User: The target is a putative endonuclease from Ekhidna, possibly just one domain of it: MYYVYILSNYSKTVFYVGMTDDPGRRMYEHKNKIYPGFTEKYNCDLLLYYEEFEGSDQAAHREHQLKRYRKEWKRNLIDSLNPDWKDLTDRFPFEP

The starting binder is an antibody Fv: VH: QVQLQESGPGLVAPSQSLSITCTVSGFSLTSSSVNWVRQPPGKGLEWLGMIWGDGSTAYNSALKSRLSISKDNSKSQVFLKMNSLHTDDTARYYCARSLARSLSYWGQGTTLTVSS VL: DIVLTQSPASLSASVGETVTITCRASGNVVDLLAWYQQKQGKSPQLLVYYASTLADGVPSRFSGSGSGTQYSLKINSLQPEDFGSYYCQHSYDWLFTFGGGTKLEIK

How does it sit?

Reply: Every structure and binding effect here is computed rather than measured. H: and L: mark the binder's heavy and light chains, each numbered sequentially; unprefixed residues are the target's.

CDR-H3 reaches Met1, Glu52, Glu54 and Ser80. CDR-L2 and the adjoining framework cover Glu51, Phe53, Gln58 and Arg62. CDR-L1 meets Tyr69, and with CDR-L3 lies along the helix running through Trp73, Leu77 and Leu81. Each trial is compared with the baseline, the best design so far.

User: L:Asp31 hydrogen-bonds to Tyr69. True or false: with L:aspartate 31 to serine, the binder no longer binds as well as the baseline.

Reply: True, it is predicted to bind less well, so the baseline stays. No reliable pose emerges; serine may be too short to reach Tyr69.

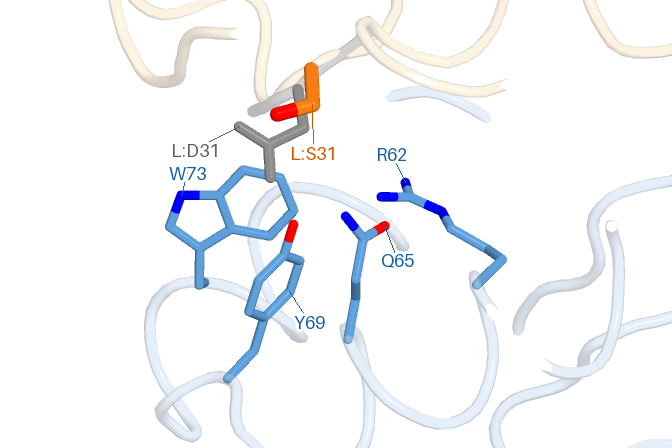
L:aspartate 31 to serine near Arg62, Gln65, Tyr69 and Trp73, with the old side chain gray, the new orange and the target's residues blue. Dashes in these pictures mark polar contacts in a single prediction; only those that persist from model to model count as bonds in the text.

User: L:Tyr49 rests on Phe53 and hydrogen-bonds to Gln58, while L:Asp93 grazes Ser80. After L:tyrosine 49 to isoleucine and L:aspartate 93 to tyrosine, how well does it bind?

Reply: About as well as before, by prediction, and neither is kept. L:Ile49 retains Phe53 but cannot hydrogen-bond to Gln58. L:Tyr93 leans on Ser80, L:Thr53 bonds to His61, and L:Val30 leaves Asn76. Gains and losses may cancel.

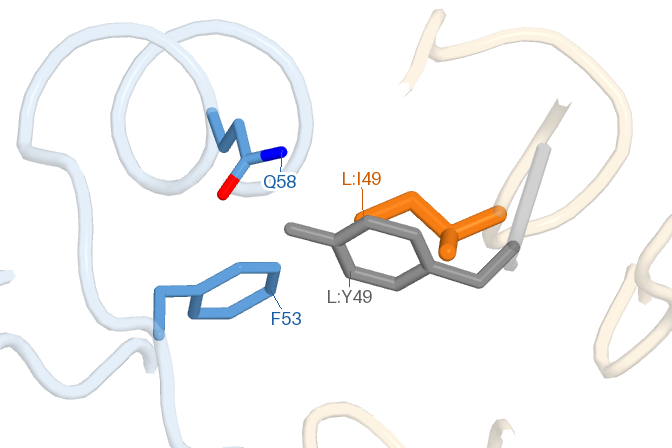
L:tyrosine 49 to isoleucine, with Phe53 and Gln58.

User: L:Leu32 sits against Leu77. How would L:leucine 32 to asparagine change the interaction?

Reply: It would be expected to weaken it, and is dropped. The pose becomes uncertain, plausibly because a polar amide makes a poor partner for hydrophobic Leu77.

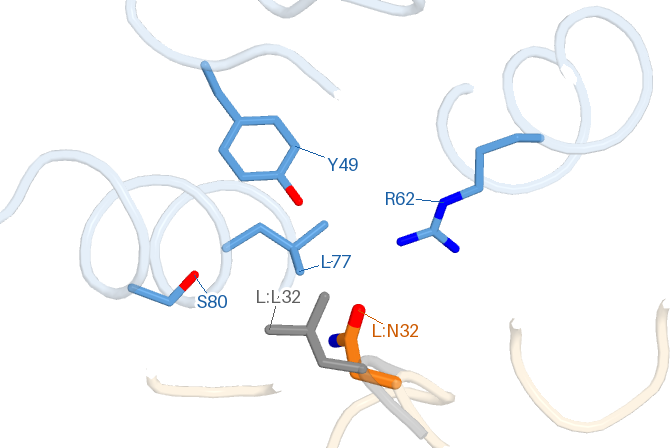
L:leucine 32 to asparagine, with Tyr49, Arg62, Leu77 and Ser80.

User: H:Ser31 has no steady contact, and L:Asp93 skims Ser80. Can H:serine 31 to threonine with L:aspartate 93 to asparagine be regarded as beneficial?

Reply: Yes, the pair is predicted to help and enters the baseline. H:Thr31 brushes Met1, Tyr3 and Glu52, and L:Asn93 forms a backbone-to-backbone hydrogen bond with Ser80, though L:Asp31 loses its Tyr69 bond. Removing a charge near Asp79 may let the loop settle, but neither mutation is isolated.

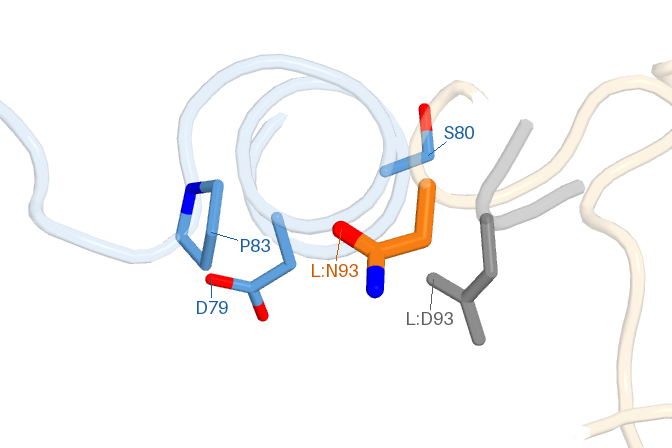
L:aspartate 93 to asparagine, with Asp79, Ser80 and Pro83.

User: L:Tyr49 now only grazes Gln58. True or false: with L:tyrosine 49 to isoleucine alone, the binder falls short of the baseline.

Reply: True, predicted binding is weaker, and tyrosine stays. L:Ile49 meets Phe53, L:Asp31 regains Tyr69 and L:Ser52 bonds to Gln65. However, the H:Arg97 salt bridge to Glu54 disappears, along with hydrogen bonds from H:Arg101 to Ser80's backbone and L:Tyr50 to Glu51. The binder seems to shift at the expense of more valuable contacts.

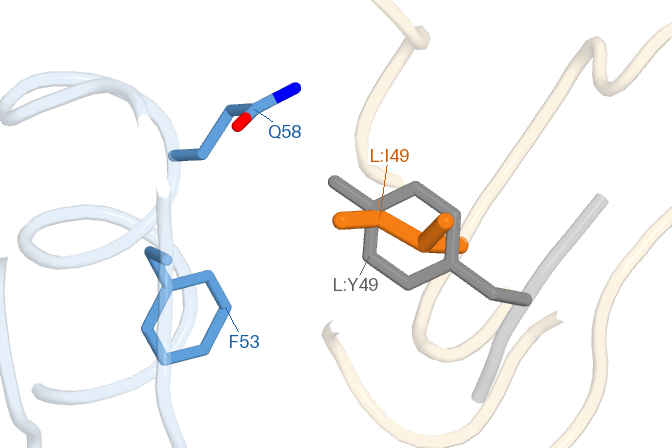
L:tyrosine 49 to isoleucine, with Phe53 and Gln58.

User: H:Ala100 touches Phe53 and bonds backbone-to-backbone with Glu52; L:Asp56 hydrogen-bonds to Gln58. After H:alanine 100 to phenylalanine and L:aspartate 56 to arginine, how well does it bind?

Reply: Less well, the prediction says, so both are discarded. No dependable placement is found. A rigid ring might crowd Phe53, or the charge reversal might be responsible.

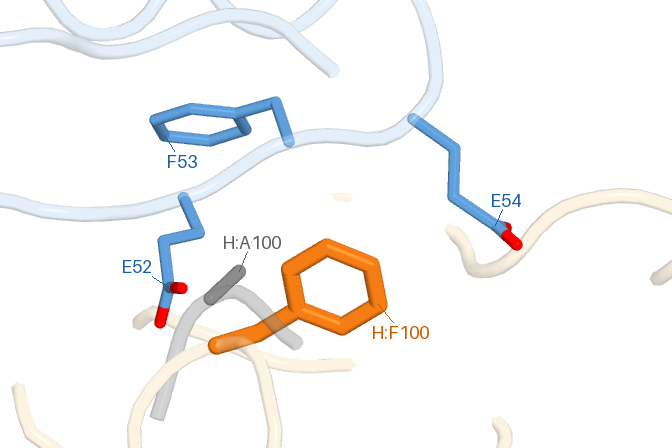
H:alanine 100 to phenylalanine, with Glu52, Phe53 and Glu54.

User: H:Arg101 hydrogen-bonds to the target's Tyr49 and Ser80, and L:Leu32 contacts Leu77. How would H:arginine 101 to methionine with L:leucine 32 to aspartate change the interaction?

Reply: It would weaken it greatly in the model, and the baseline stands. The pose is unresolved. Methionine lacks arginine's hydrogen-bond donors, and aspartate puts charge against a hydrophobic residue; either could hurt.

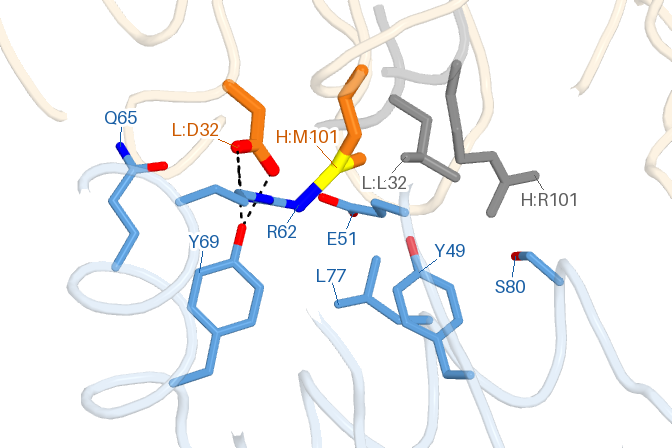
H:arginine 101 to methionine and L:leucine 32 to aspartate, with Tyr49, Glu51, Arg62, Gln65, Tyr69, Leu77 and Ser80.

User: L:Asp31 now just brushes Tyr69 and Trp73. Can L:aspartate 31 to glycine be regarded as beneficial?

Reply: No, it is computed to be detrimental and is set aside, with no clear pose. Since the Tyr69 bond is already absent, small residues here may instead leave a gap or loosen CDR-L1.

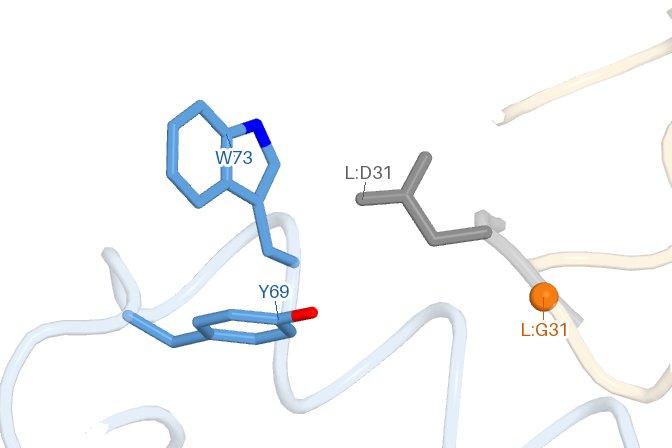
L:aspartate 31 to glycine, with Tyr69 and Trp73.

User: H:Asp54 makes no lasting contact, while L:Tyr92 lies against Ser80. True or false: with H:aspartate 54 to glycine and L:tyrosine 92 to glutamate, the binder no longer matches the baseline.

Reply: True, it is predicted to bind far less well, and neither is kept. Its position is uncertain. Trading an aromatic ring for negative charge near Asp79 is a plausible cause, though the glycine could contribute.

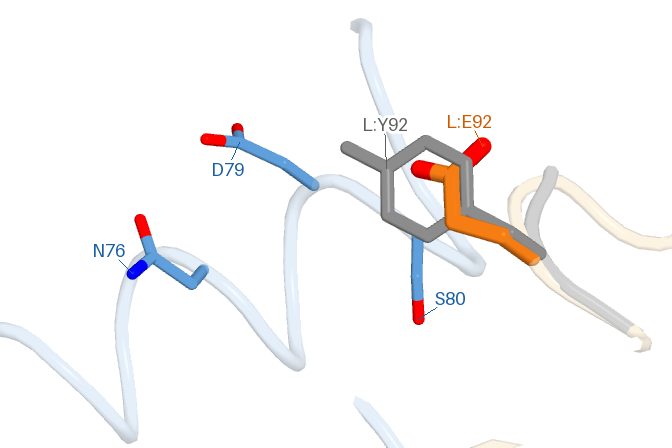
L:tyrosine 92 to glutamate, laid onto the earlier design's pose, with Asn76, Asp79 and Ser80.

User: H:Arg97 forms a salt bridge with Glu54. After H:arginine 97 to tyrosine, how well does it bind?

Reply: Far less well, by prediction, so arginine stays. No convincing complex emerges, perhaps because tyrosine cannot reproduce arginine's pairing with the carboxylate.

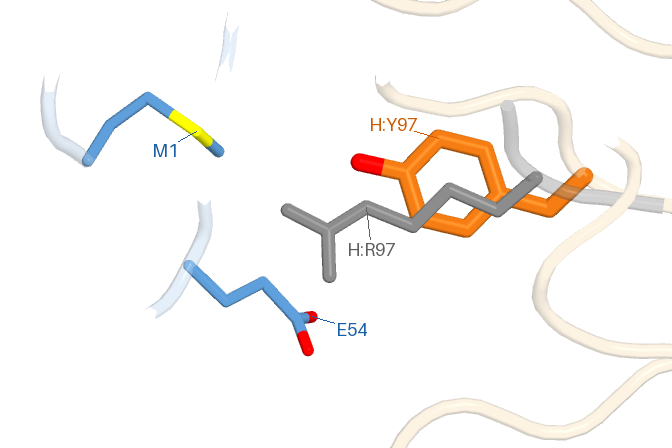
H:arginine 97 to tyrosine, with Met1 and Glu54.

User: H:Ala100 still touches Phe53 and bonds to Glu52's backbone. How would H:alanine 100 to methionine change the interaction?

Reply: It would be expected to strengthen it, and joins the baseline. Both contacts persist, and L:Trp94 gains a backbone hydrogen bond with Ser80. Flexible methionine may fill the space beside Phe53 more completely.

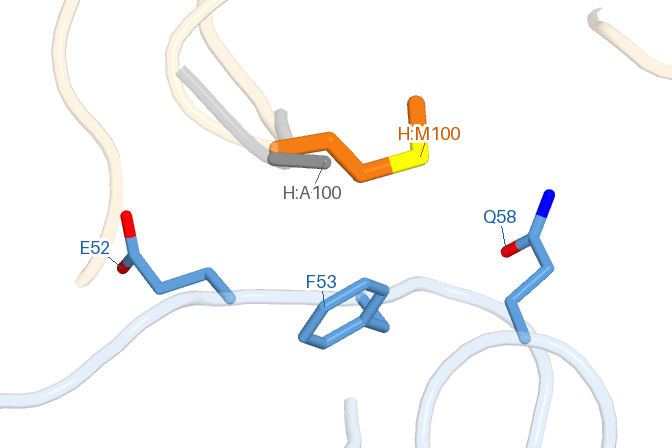
H:alanine 100 to methionine, with Glu52, Phe53 and Gln58.

User: H:Ser102 has no stable target contact. Can H:serine 102 to threonine be regarded as beneficial?

Reply: No, it is predicted to be strongly detrimental and is dropped. Threonine makes no steady contact either, so the contacts don't explain this. Its branching might distort CDR-H3.

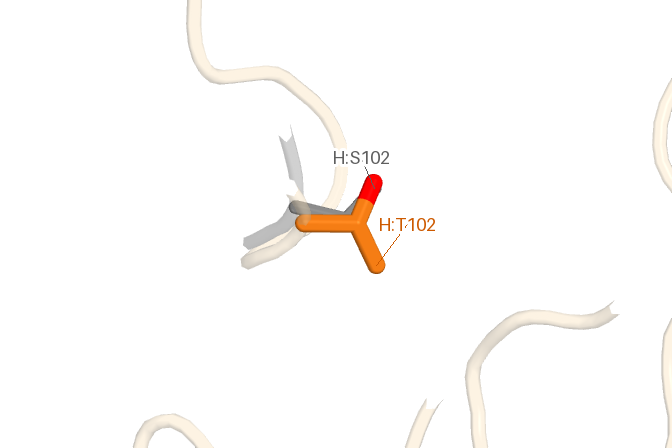
H:serine 102 to threonine, with no target residue close enough to draw.

User: H:Arg97 still pairs with Glu54. True or false: with H:arginine 97 to lysine, the binder no longer binds as well as the baseline.

Reply: True, modelled binding is much weaker, and arginine remains. The pose is again unreliable. Charge alone appears insufficient; arginine's reach and flat, multi-donor guanidinium group probably matter.

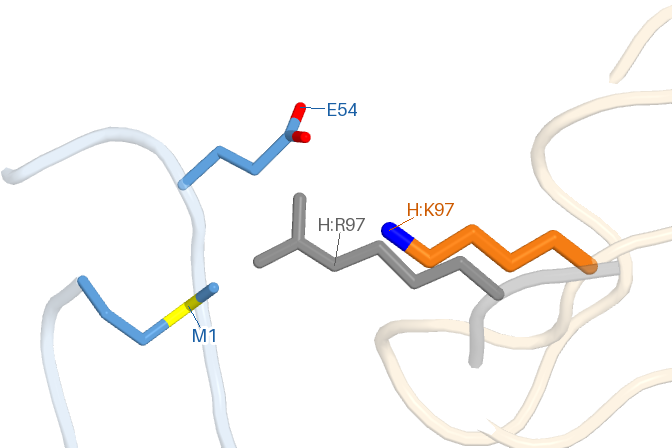
H:arginine 97 to lysine, with Met1 and Glu54.

User: L:Trp94 rests on Leu81 and bonds to Ser80 through its backbone. After L:tryptophan 94 to glycine, how well does it bind?

Reply: Better, according to the prediction, making this the new baseline. The backbone bond survives, while the Leu81 contact and L:Asp56's bond to Gln58 vanish. Those losses don't explain a gain; glycine may relieve strain in the loop.

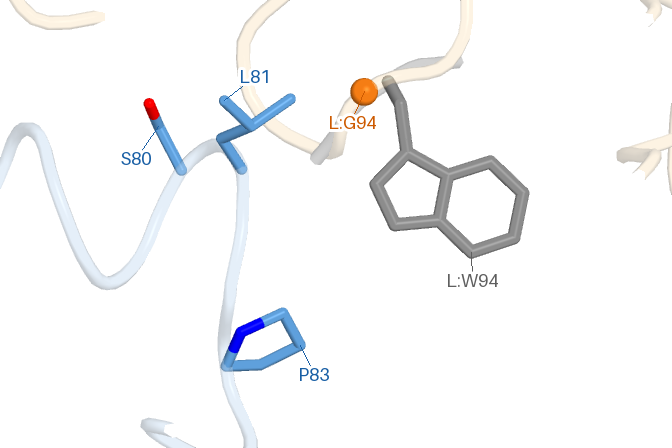
L:tryptophan 94 to glycine, with Ser80, Leu81 and Pro83.

User: H:Leu99 covers Met1 and Glu52, and L:Asp31 skims Trp73. How would H:leucine 99 to glycine with L:aspartate 31 to phenylalanine change the interaction?

Reply: It is predicted to change little, so the baseline stays. L:Phe31 nestles against Tyr69 and Trp73, and L:Thr53 bonds to Gln65. But H:Gly99 holds no steady contact, H:Met100 and H:Arg101 lose their bonds to the backbones of Glu52 and Ser80, and H:Tyr105 stops packing against Glu54. Aromatic packing may offset a looser CDR-H3.

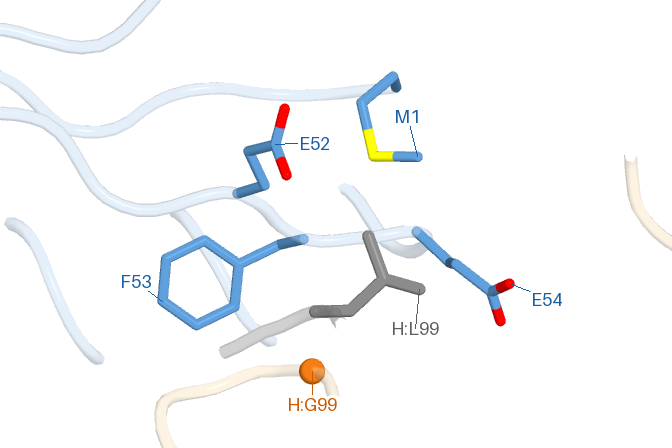
H:leucine 99 to glycine, with Met1, Glu52, Phe53 and Glu54.

User: H:Asp54 now grazes Arg91, and L:Ser91 grazes Ser80. Can H:aspartate 54 to lysine with L:serine 91 to asparagine be regarded as beneficial?

Reply: Yes, the pair is computed to help and is carried forward. H:Lys54 lightly touches Asp90 and Arg91, while L:Asn91 has no steady contact. L:Gly94's Ser80 bond and H:Tyr105's packing against Glu54 are absent. Lysine might suit acidic Asp90, but the contacts give no clear explanation, and neither mutation is isolated.

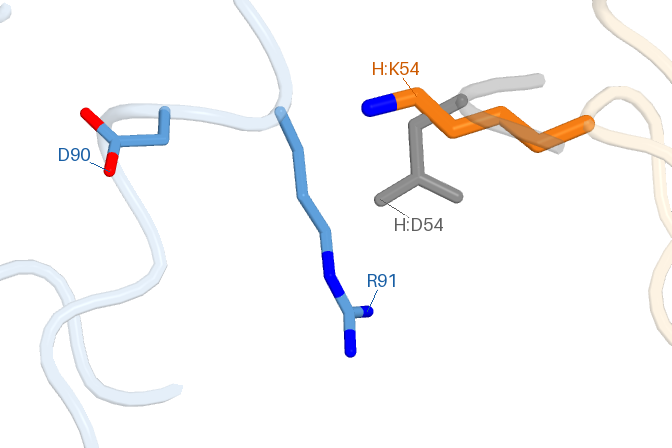
H:aspartate 54 to lysine, with Asp90 and Arg91.

User: H:Met100 contacts Phe53 and Glu52's backbone. L:Tyr50 hydrogen-bonds to Glu51 and lies against Glu51, Phe53 and Arg62. True or false: with H:methionine 100 to leucine and L:tyrosine 50 to glycine, the binder falls below the baseline.

Reply: True, far below in predicted binding, and both are discarded. No trustworthy pose remains. Removing the tyrosine probably leaves a cavity, though branched leucine may also fit poorly.

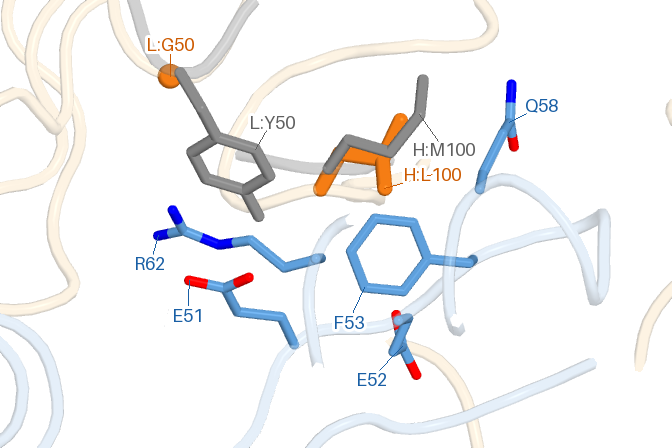
H:methionine 100 to leucine and L:tyrosine 50 to glycine, with Glu51, Glu52, Phe53, Gln58 and Arg62.

User: L:Tyr49 lightly touches Phe53 and Gln58. After L:tyrosine 49 to tryptophan, how well does it bind?

Reply: Much less well, by prediction, so tyrosine stays. L:Trp49 presses on both residues, but H:Leu99 loses Glu52 and H:Arg101 no longer packs against the target's Tyr49. Like isoleucine, it may gain local contact while displacing CDR-H3.

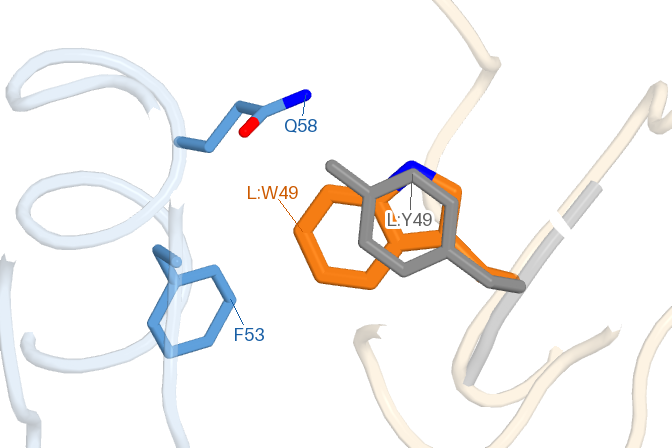
L:tyrosine 49 to tryptophan, with Phe53 and Gln58.

User: Which design is best overall?

Reply: The current baseline, carrying H:Thr31, H:Lys54, H:Met100, L:Asn91, L:Asn93 and L:Gly94. It has a confident modelled interface and is predicted to bind far better than the start.

Its sequence is: VH: QVQLQESGPGLVAPSQSLSITCTVSGFSLTTSSVNWVRQPPGKGLEWLGMIWGKGSTAYNSALKSRLSISKDNSKSQVFLKMNSLHTDDTARYYCARSLMRSLSYWGQGTTLTVSS VL: DIVLTQSPASLSASVGETVTITCRASGNVVDLLAWYQQKQGKSPQLLVYYASTLADGVPSRFSGSGSGTQYSLKINSLQPEDFGSYYCQHNYNGLFTFGGGTKLEIK

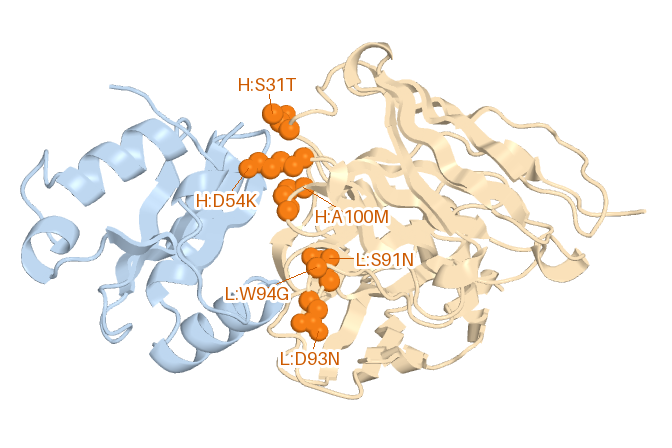
The whole final complex, target pale blue and binder pale orange, with side chains that differ from the start as orange spheres.

User: What does this target want from a binder?

Reply: Around Glu51 to Glu54, the predictions favor arginine at H:97 for the salt bridge and flexible, hydrophobic methionine at H:100 beside Phe53. H:Leu99, H:Tyr105 and L:Tyr50 complete that patch. Along the helix, they favor hydrophobic L:Leu32 against Leu77, beside L:Val30, with H:Arg101, L:Tyr92 and the backbone of L:Asn93 holding Ser80. Glycine is preferred to tryptophan at L:94. Evidence for H:99, H:101, L:50, L:92 and L:93 comes only from paired mutations.

They disfavor polar residues at L:32, small ones at L:31, and isoleucine or tryptophan at L:49, where added contact accompanies losses elsewhere. Even conservative swaps in CDR-H3, such as lysine at H:97 or threonine at H:102, are predicted to be costly.